The target is the transcription antitermination protein NusB from Mycoplasma.

Target sequence: MSQTKSRMNVINVIYIAELTGEELTKFNIREDYDLSENELKALDWIIEKNLLLKKLITKFTKDSWKWERIAPLERAMLIFGAFELSFRDKKIVINEIVILAKKYIYEESYKFINAILDKVADYYESKKQN

Starting nanobody sequence, numbered sequentially along the chain: QVQLVESGGGLVQAGGSLRLSCAASGFTSSFFLIAWYRQAPGKEREWVAAIAEGTNIKKYADSVKGRFTISRDNAKNTVYLQMNSLKPEDTAVYYCYVFVKRSYWGQGTQVTVSA

Predicted structure:
């Protein structure tokens, strides 16, 4: 299964949670979904760190923006991007997520996603230099 | 252009069943989610069930869990909502919903459940 397809599979689970308002912690990902072992491991990490990822993303949005004002698919791409940036090269992650955003999200939303993920990547890099 | 056409609504007695269909055409993208929403008179439109493209991922609102089943037929590019054990509170206009670059809504199909 291609890396792009695996990203989409994980993003789709996050997207359903954001769209429906159901917490990811309540998803039975192993019984209800046909996901690869790597996709399941990614979701386990995302579920465990969900609040931290959301907090990190919102740290870099404007004060007037609420999490709920970000479209569900944008939220899913940001959450997944923030997860992948924790262990994968910044240029690869941001490029791949921006390609998906350009393909599936309205107009210039990819610029918002790029800007936020860029700041998340800089944050992770600053922590490595501690 | 993306088109969504719902069918299968109607009048049914409580405890009965209906199967809604959503025929989708004009999709050029493989990355989208298909959902059913419903709106009762005087109420806000609410999510009912969703199925993600490219996976076997399905999710239901608590009010319909165990009674409704969402499915899709990729060959016919059609999504179904099997509604069993219908209750009067399920009475609503049911809408098919797809997001690909933007939101697309069908015209709606009326479901009326009589006591």
């Amino acid at each position: 299964m291609s890396q792009t397809k695996s990203r989409m599979n994980v993003i789709n689970v996050i997207y359903i949670a954001e769209l429906t308002g159901e917490e990811l912690t309540k998803f039975n990902i192993r019984e209800d979904y046909d996901l690869s072992e790597n996709e399941l491991k990614a979701l386990d990490w995302i579920i465990e760190k969900n609040l931290l990822l959301k907090k990190l993303i919102t740290k870099f949005t404007k004060d007037s923006w609420k999490w709920e004002r970000i479209a569900p698919l944008e939220r899913a791409m940001l959450i997944f991007g923030a997860f992948e940036l924790s262990f994968r090269d910044k240029k690869i992650v941001i490029n791949e997520i921006v390609i998906l955003a350009k393909k599936y999200i309205y107009e210039e939303s990819y610029k918002f996603i790029n800007a936020i993920l860029d700041k998340v990547a800089d944050y992770y890099e600053s922590k490595k230099q501690n | 252009q993306v088109q969504l056409v719902e069918s299968g609504g109607g009048l049914v007695q409580a405890g009965g069943s209906l199967r809604l269909s959503c025929a989708a055409s004009g999709f050029t993208s493989s990355f989208f989610l298909i959902a059913w929403y419903r709106q009762a008179p005087g109420k806000e439109r609410e999510w009912v069930a969703a199925i993600a493209e490219g996976t076997n991922i399905k999710k239901y609102a608590d009010s319909v869990k165990g009674r409704f089943t969402i499915s899709r037929d990729n060959a016919k590019n059609t999504v179904y909502l099997q509604m069993n054990s219908l209750k009067p509170e399920d009475t609503a206009v049911y809408y098919c919903y797809v997001f690909v670059k933007r939101s697309y809504w069908g015209q709606g199909t009326q479901v009326t459940v009589s006591a």

All structures and outcomes are computed rather than measured, with each mutation judged by how a model rates the predicted interface.

The first round, A52F+I57P, underperforms in silico against the starting nanobody, the initial reference. In the binder's CDR2, Ala52 rests against the target's Asn12, and Ile57 against its Val13, Ile16 and Tyr33. The model cannot place the variant reliably. The phenyl ring may crowd the target helix, or proline may distort the loop, but the two effects cannot be separated.

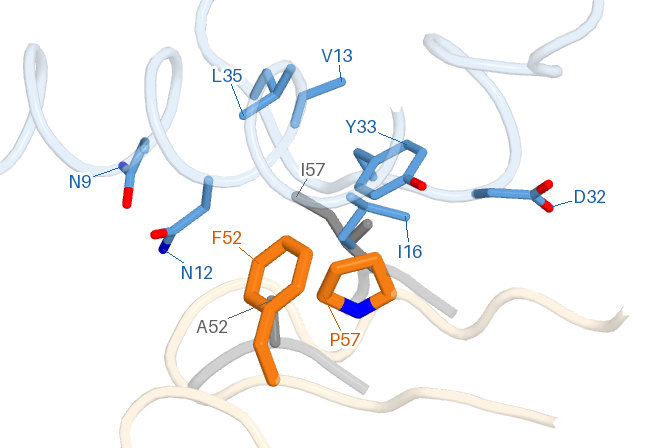
A52F+I57P near target Asn12, Val13, Ile16 and Tyr33, with old side chains gray, new ones orange and target residues blue. Here and below, any dashes link polar atoms that lie close in one sampled model; a bond that most other predictions lack is treated as absent in the text.

With S30Y, the nanobody is less likely to bind, by the model. Ser30 in CDR1 only grazes the target's Lys103 and Tyr104, and the tyrosine variant has no dependable pose. A large ring may fit poorly at this edge, though such faint contacts explain little.

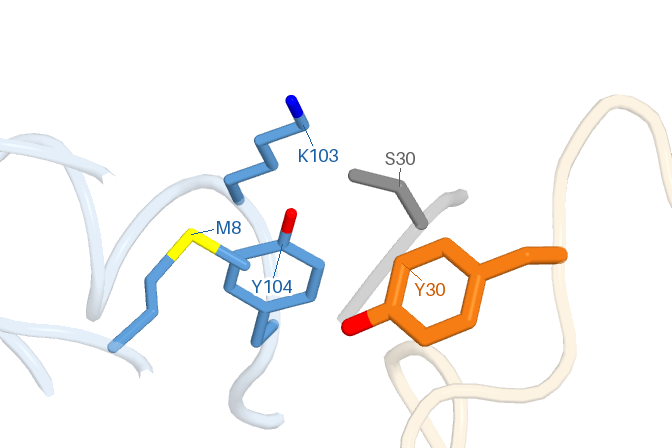
S30Y laid onto the reference pose, beside target Met8, Lys103 and Tyr104.

Round three, K59P, underperforms the reference in silico. Lys59 of CDR2 lies along the target's Ile16 and Phe27 and forms a salt bridge with its Glu22. Proline offers neither the reach nor the charge, and it constrains the backbone, any of which could explain why the variant's placement is uncertain.

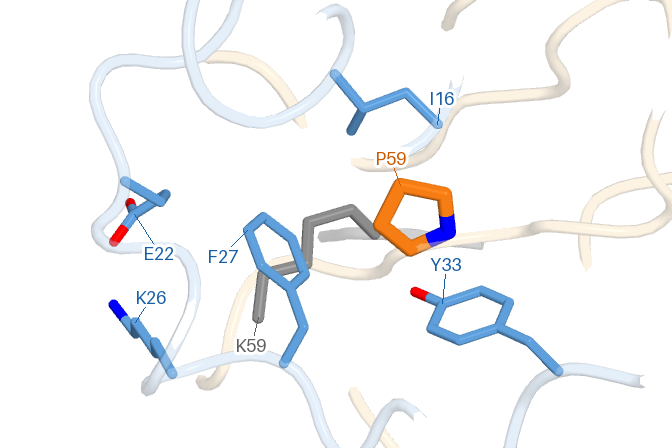
K59P with target Ile16, Glu22 and Phe27.

F31L+L33K+E53V+G54R makes binding far less likely, by the model. In the reference CDR1, Phe31 nestles among target residues including Met8, Ile11, Leu73 and Tyr104, while Leu33 meets the target's Tyr15, Ile16 and Leu19. In CDR2, Glu53 brushes target Asn12, and the Gly54 backbone hydrogen-bonds to target Lys5. No reliable complex emerges for the variant. A lysine charge on a hydrophobic patch is a plausible cause, but none of the four mutations is tested alone.

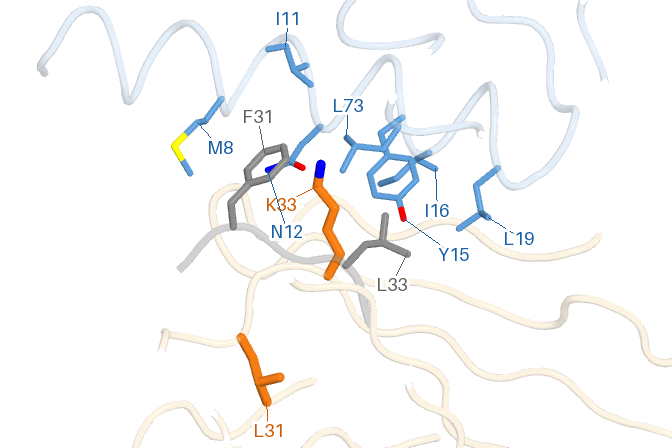
F31L+L33K laid onto the reference pose, facing target Met8, Ile11, Tyr15, Ile16 and Leu19.

In round five, A52H underperforms by a wide margin in silico. A methyl group against the target's Asn12 becomes an imidazole ring, and the model no longer settles on a pose. This single change suggests that there is little room for a ring so close to the helix.

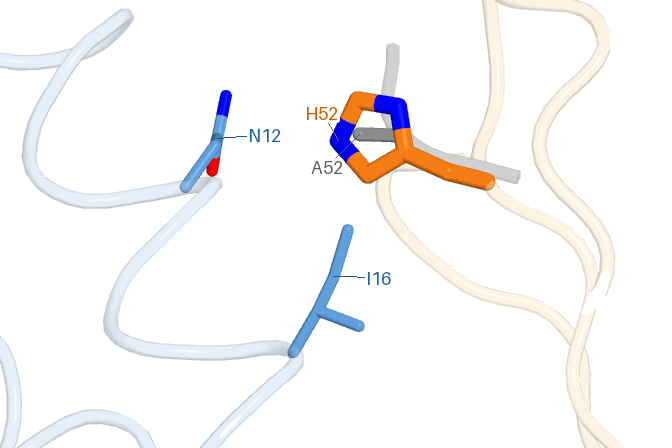
A52H beside target Asn12 and Ile16.

Round six, L33G, greatly outperforms the reference in silico and replaces it. Where leucine covers the target's Tyr15, Ile16 and Leu19, glycine scarcely reaches Tyr15. Its CDR1 neighbors trade roles: Phe31 leaves the target's Met8, Ile11 and Asn12, while Phe32 gains the target's Met8, Tyr15 and Leu73. The benefit may come from this rearrangement, which the space and flexibility of glycine could permit.

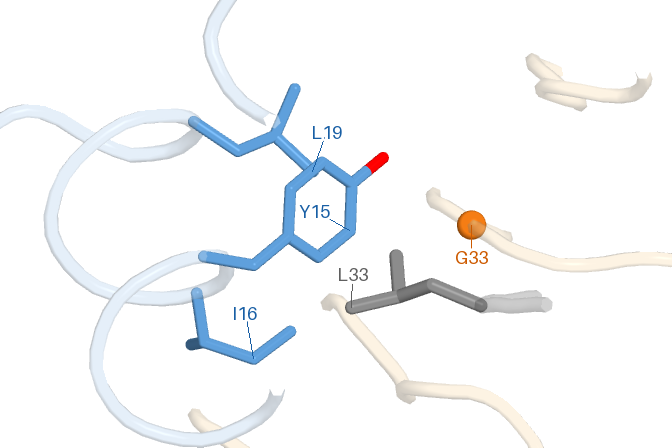
L33G facing target Tyr15, Ile16 and Leu19.

F99M leaves the modelled likelihood of binding about the same and is not kept. Phe99 in CDR3 leans on the target's Leu73 and Ile105, whereas methionine finds no lasting partner. The ring's packing therefore seems dispensable in this design.

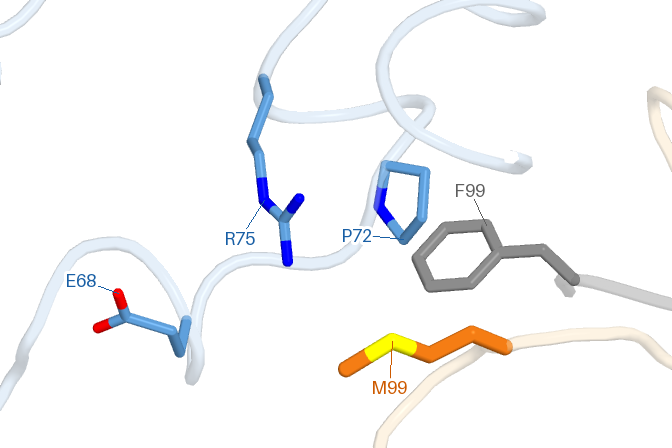
F99M, with the reference binder laid onto the variant's pose, near target Glu68, Pro72 and Arg75.

In round eight, F32S+R102H performs on a par with the reference in silico, so the reference stands. Binder Phe32 contacts the target's Met8, Asn12, Tyr15, Leu73 and Tyr104, but serine only skims Tyr15. At CDR3 position 102, neither side chain engages the target steadily. A new contact between binder Val100 and target Tyr106 may compensate, but the contacts do not clearly explain why losing so much packing costs so little.

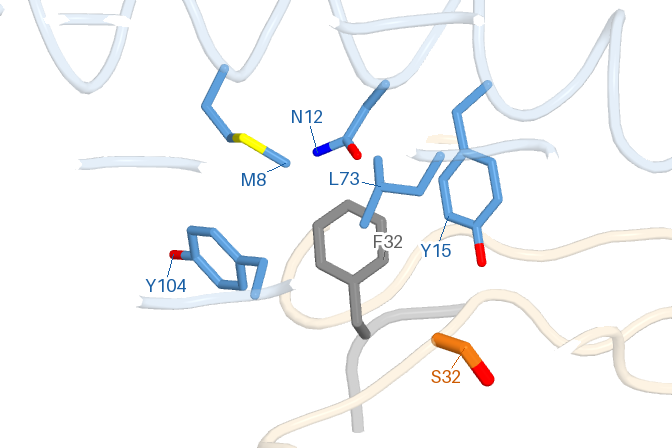
F32S among target Met8, Asn12, Tyr15, Leu73 and Tyr104.

A52F, now tried alone, gives a design far less likely to bind, by the model. Binder Ala52 here sits against both Asn12 and Ile16 of the target, one helical turn apart. With phenylalanine the nanobody cannot be positioned with confidence, consistent with the crowding inferred for histidine.

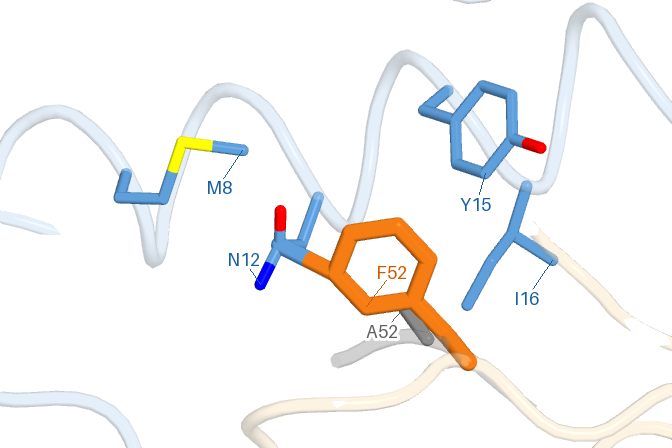
A52F next to target Met8, Asn12, Tyr15 and Ile16.

Round ten combines T55V+I57S+K58F+Y97F and underperforms in silico. In CDR2, Val55 loses threonine's contact with target Asn9. Ser57 hydrogen-bonds to target Asn12 but gives up isoleucine's packing against the target's Val13 and Tyr33. Binder Phe58 keeps the backbone hydrogen bond to target Tyr33, and Phe97 in CDR3 still meets target Leu19. The losses at positions 55 and 57 are thus the likelier causes, though neither is isolated.

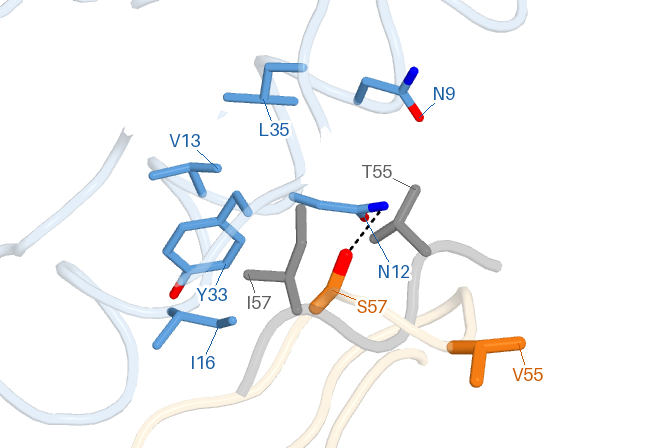
T55V+I57S near target Asn9, Asn12, Val13 and Tyr33.

A52K sharply underperforms the reference in silico. Lysine puts a long, charged chain where alanine fits against the target's Asn12 and Ile16, and no trustworthy pose results. Both crowding and the cost of burying a charge could contribute.

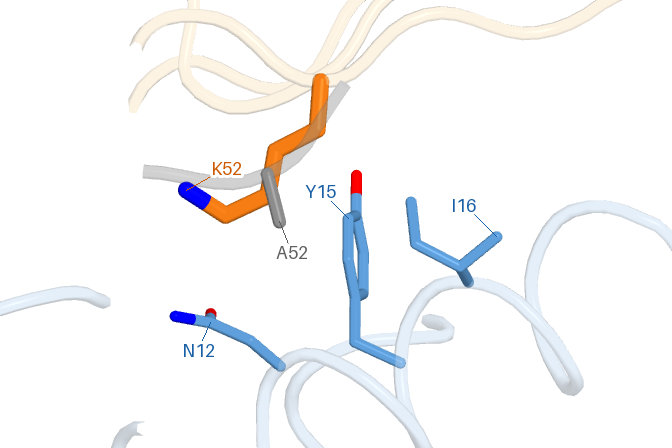
A52K beside target Asn12, Tyr15 and Ile16.

Round twelve, G33L+A52I, is more likely to bind, by the model, and becomes the reference. The binder's restored Leu33 lies against target Tyr15 and Leu19, and its Ile52 against target Asn12. Binder Ile57 gains target Ile16, while binder Tyr97 loses target Leu19. Position 52 can evidently hold more than a methyl group, perhaps because a compact, branched chain fits where rings and lysine do not. Since glycine was preferred at position 33 alongside Ala52, the gain points to isoleucine or to the pairing.

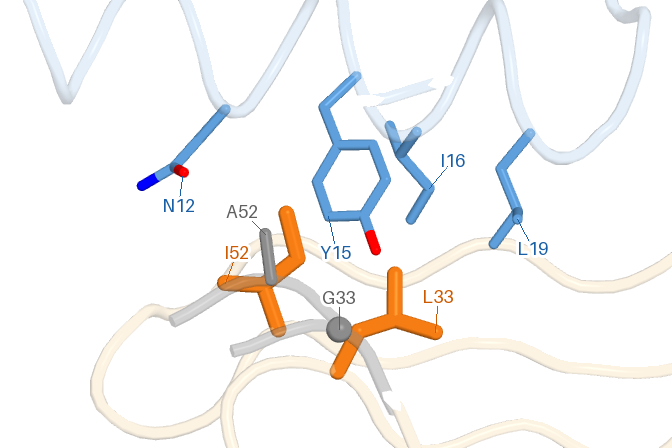
G33L+A52I against target Asn12, Tyr15, Ile16 and Leu19.

With A50G+I57H, modelled binding becomes much less likely. In the reference CDR2, Ala50 touches the target's Ile16, and Ile57 spans its Asn12, Ile16 and Tyr33. The variant has no well-defined placement. Removing a methyl group and introducing a polar ring could each weaken the hydrophobic cover over target Ile16.

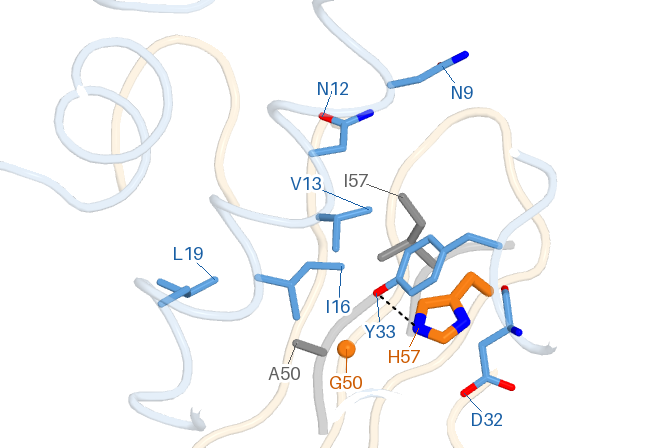
A50G+I57H around target Asn12, Ile16 and Tyr33.

Round fourteen, N56Y+K58R+F99V+K101D, underperforms heavily in silico. Asn56 and Lys58 of CDR2 make only glancing contacts around target Tyr33, and Phe99 of CDR3 rests on target Leu73. Binder Lys101 does more: it lies along the target's Ile105 and Tyr106 and hydrogen-bonds to the target backbone at Lys103 and Tyr106. The model finds no convincing arrangement for the variant. A short, negative aspartate is a poor substitute for that lysine, although the other mutations may share the blame.

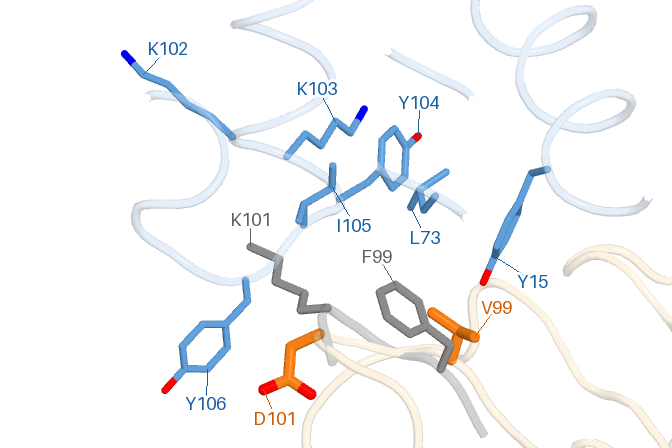
F99V+K101D near target Leu73, Lys103, Ile105 and Tyr106.

S30E+F32L+I57M+R102Y outperforms the reference in silico and is carried forward. The pose shifts. In CDR1, Glu30 now reaches target Tyr104, and Leu32 retains only a light touch on target Tyr15. Neighboring Phe31 takes over the target's Met8 and Tyr104 and adds a backbone hydrogen bond to its Tyr15. Flexible Met57 in CDR2 stretches across the target's Asn9, Asn12 and Tyr33, while Tyr102 in CDR3 drops arginine's contact with target Tyr106. Binder Ala50, Phe99 and Lys101 release target Ile16, Leu73 and Ile105, respectively. With so much moving, no single mutation can take the credit.

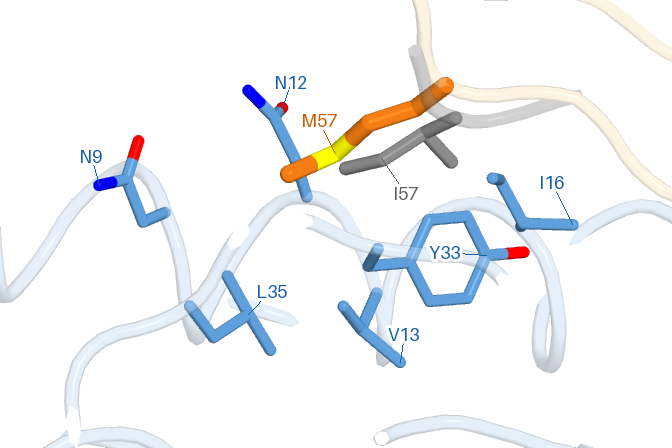
I57M with target Asn9, Asn12, Ile16 and Tyr33.

This design is the best overall and, by the model, far more likely to bind than the start, with a confidently predicted interface. Its net change is S30E+F32L+A52I+I57M+R102Y.

Final sequence: QVQLVESGGGLVQAGGSLRLSCAASGFTSEFLLIAWYRQAPGKEREWVAAIIEGTNMKKYADSVKGRFTISRDNAKNTVYLQMNSLKPEDTAVYYCYVFVKYSYWGQGTQVTVSA

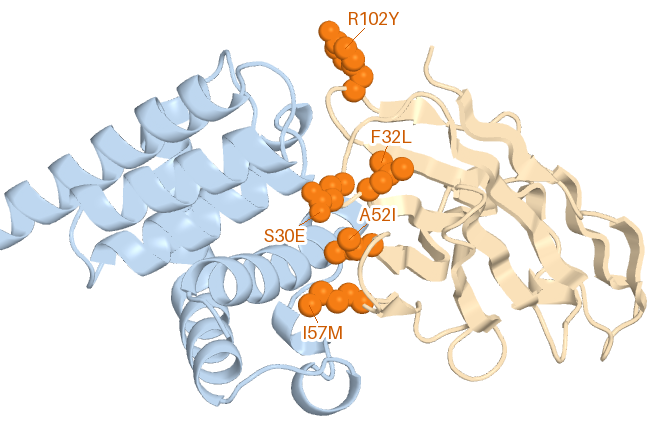
The final complex, with NusB pale blue, the nanobody pale orange and side chains that differ from the start as orange spheres.

The predictions favor a binder that covers the NusB helix from Met8 to Thr20 with closely fitting, mostly nonpolar side chains. In CDR1, each reference presents a phenylalanine, at position 31 or 32, to target Met8 and Tyr104, although Phe32 can be replaced at little cost. Binder Leu33 covers target Tyr15, Ile16 and Leu19 and does well alongside Ile52, whereas glycine is preferred there alongside Ala52. In CDR2, the favored choices are a compact aliphatic residue at 52, isoleucine or methionine at 57, and lysine at 59 against target Ile16 and Phe27. The binder's Tyr37, Trp47 and Tyr97 surround target Leu19 and Thr20, and its Lys101 forms a salt bridge with target Glu107.

The predictions argue most clearly against phenylalanine, histidine or lysine at binder position 52, and also against proline at 59 and tyrosine at 30. Lysine at 33, aspartate at 101, and proline, serine or histidine at 57 are suspect too, but they appear only in combination with other mutations.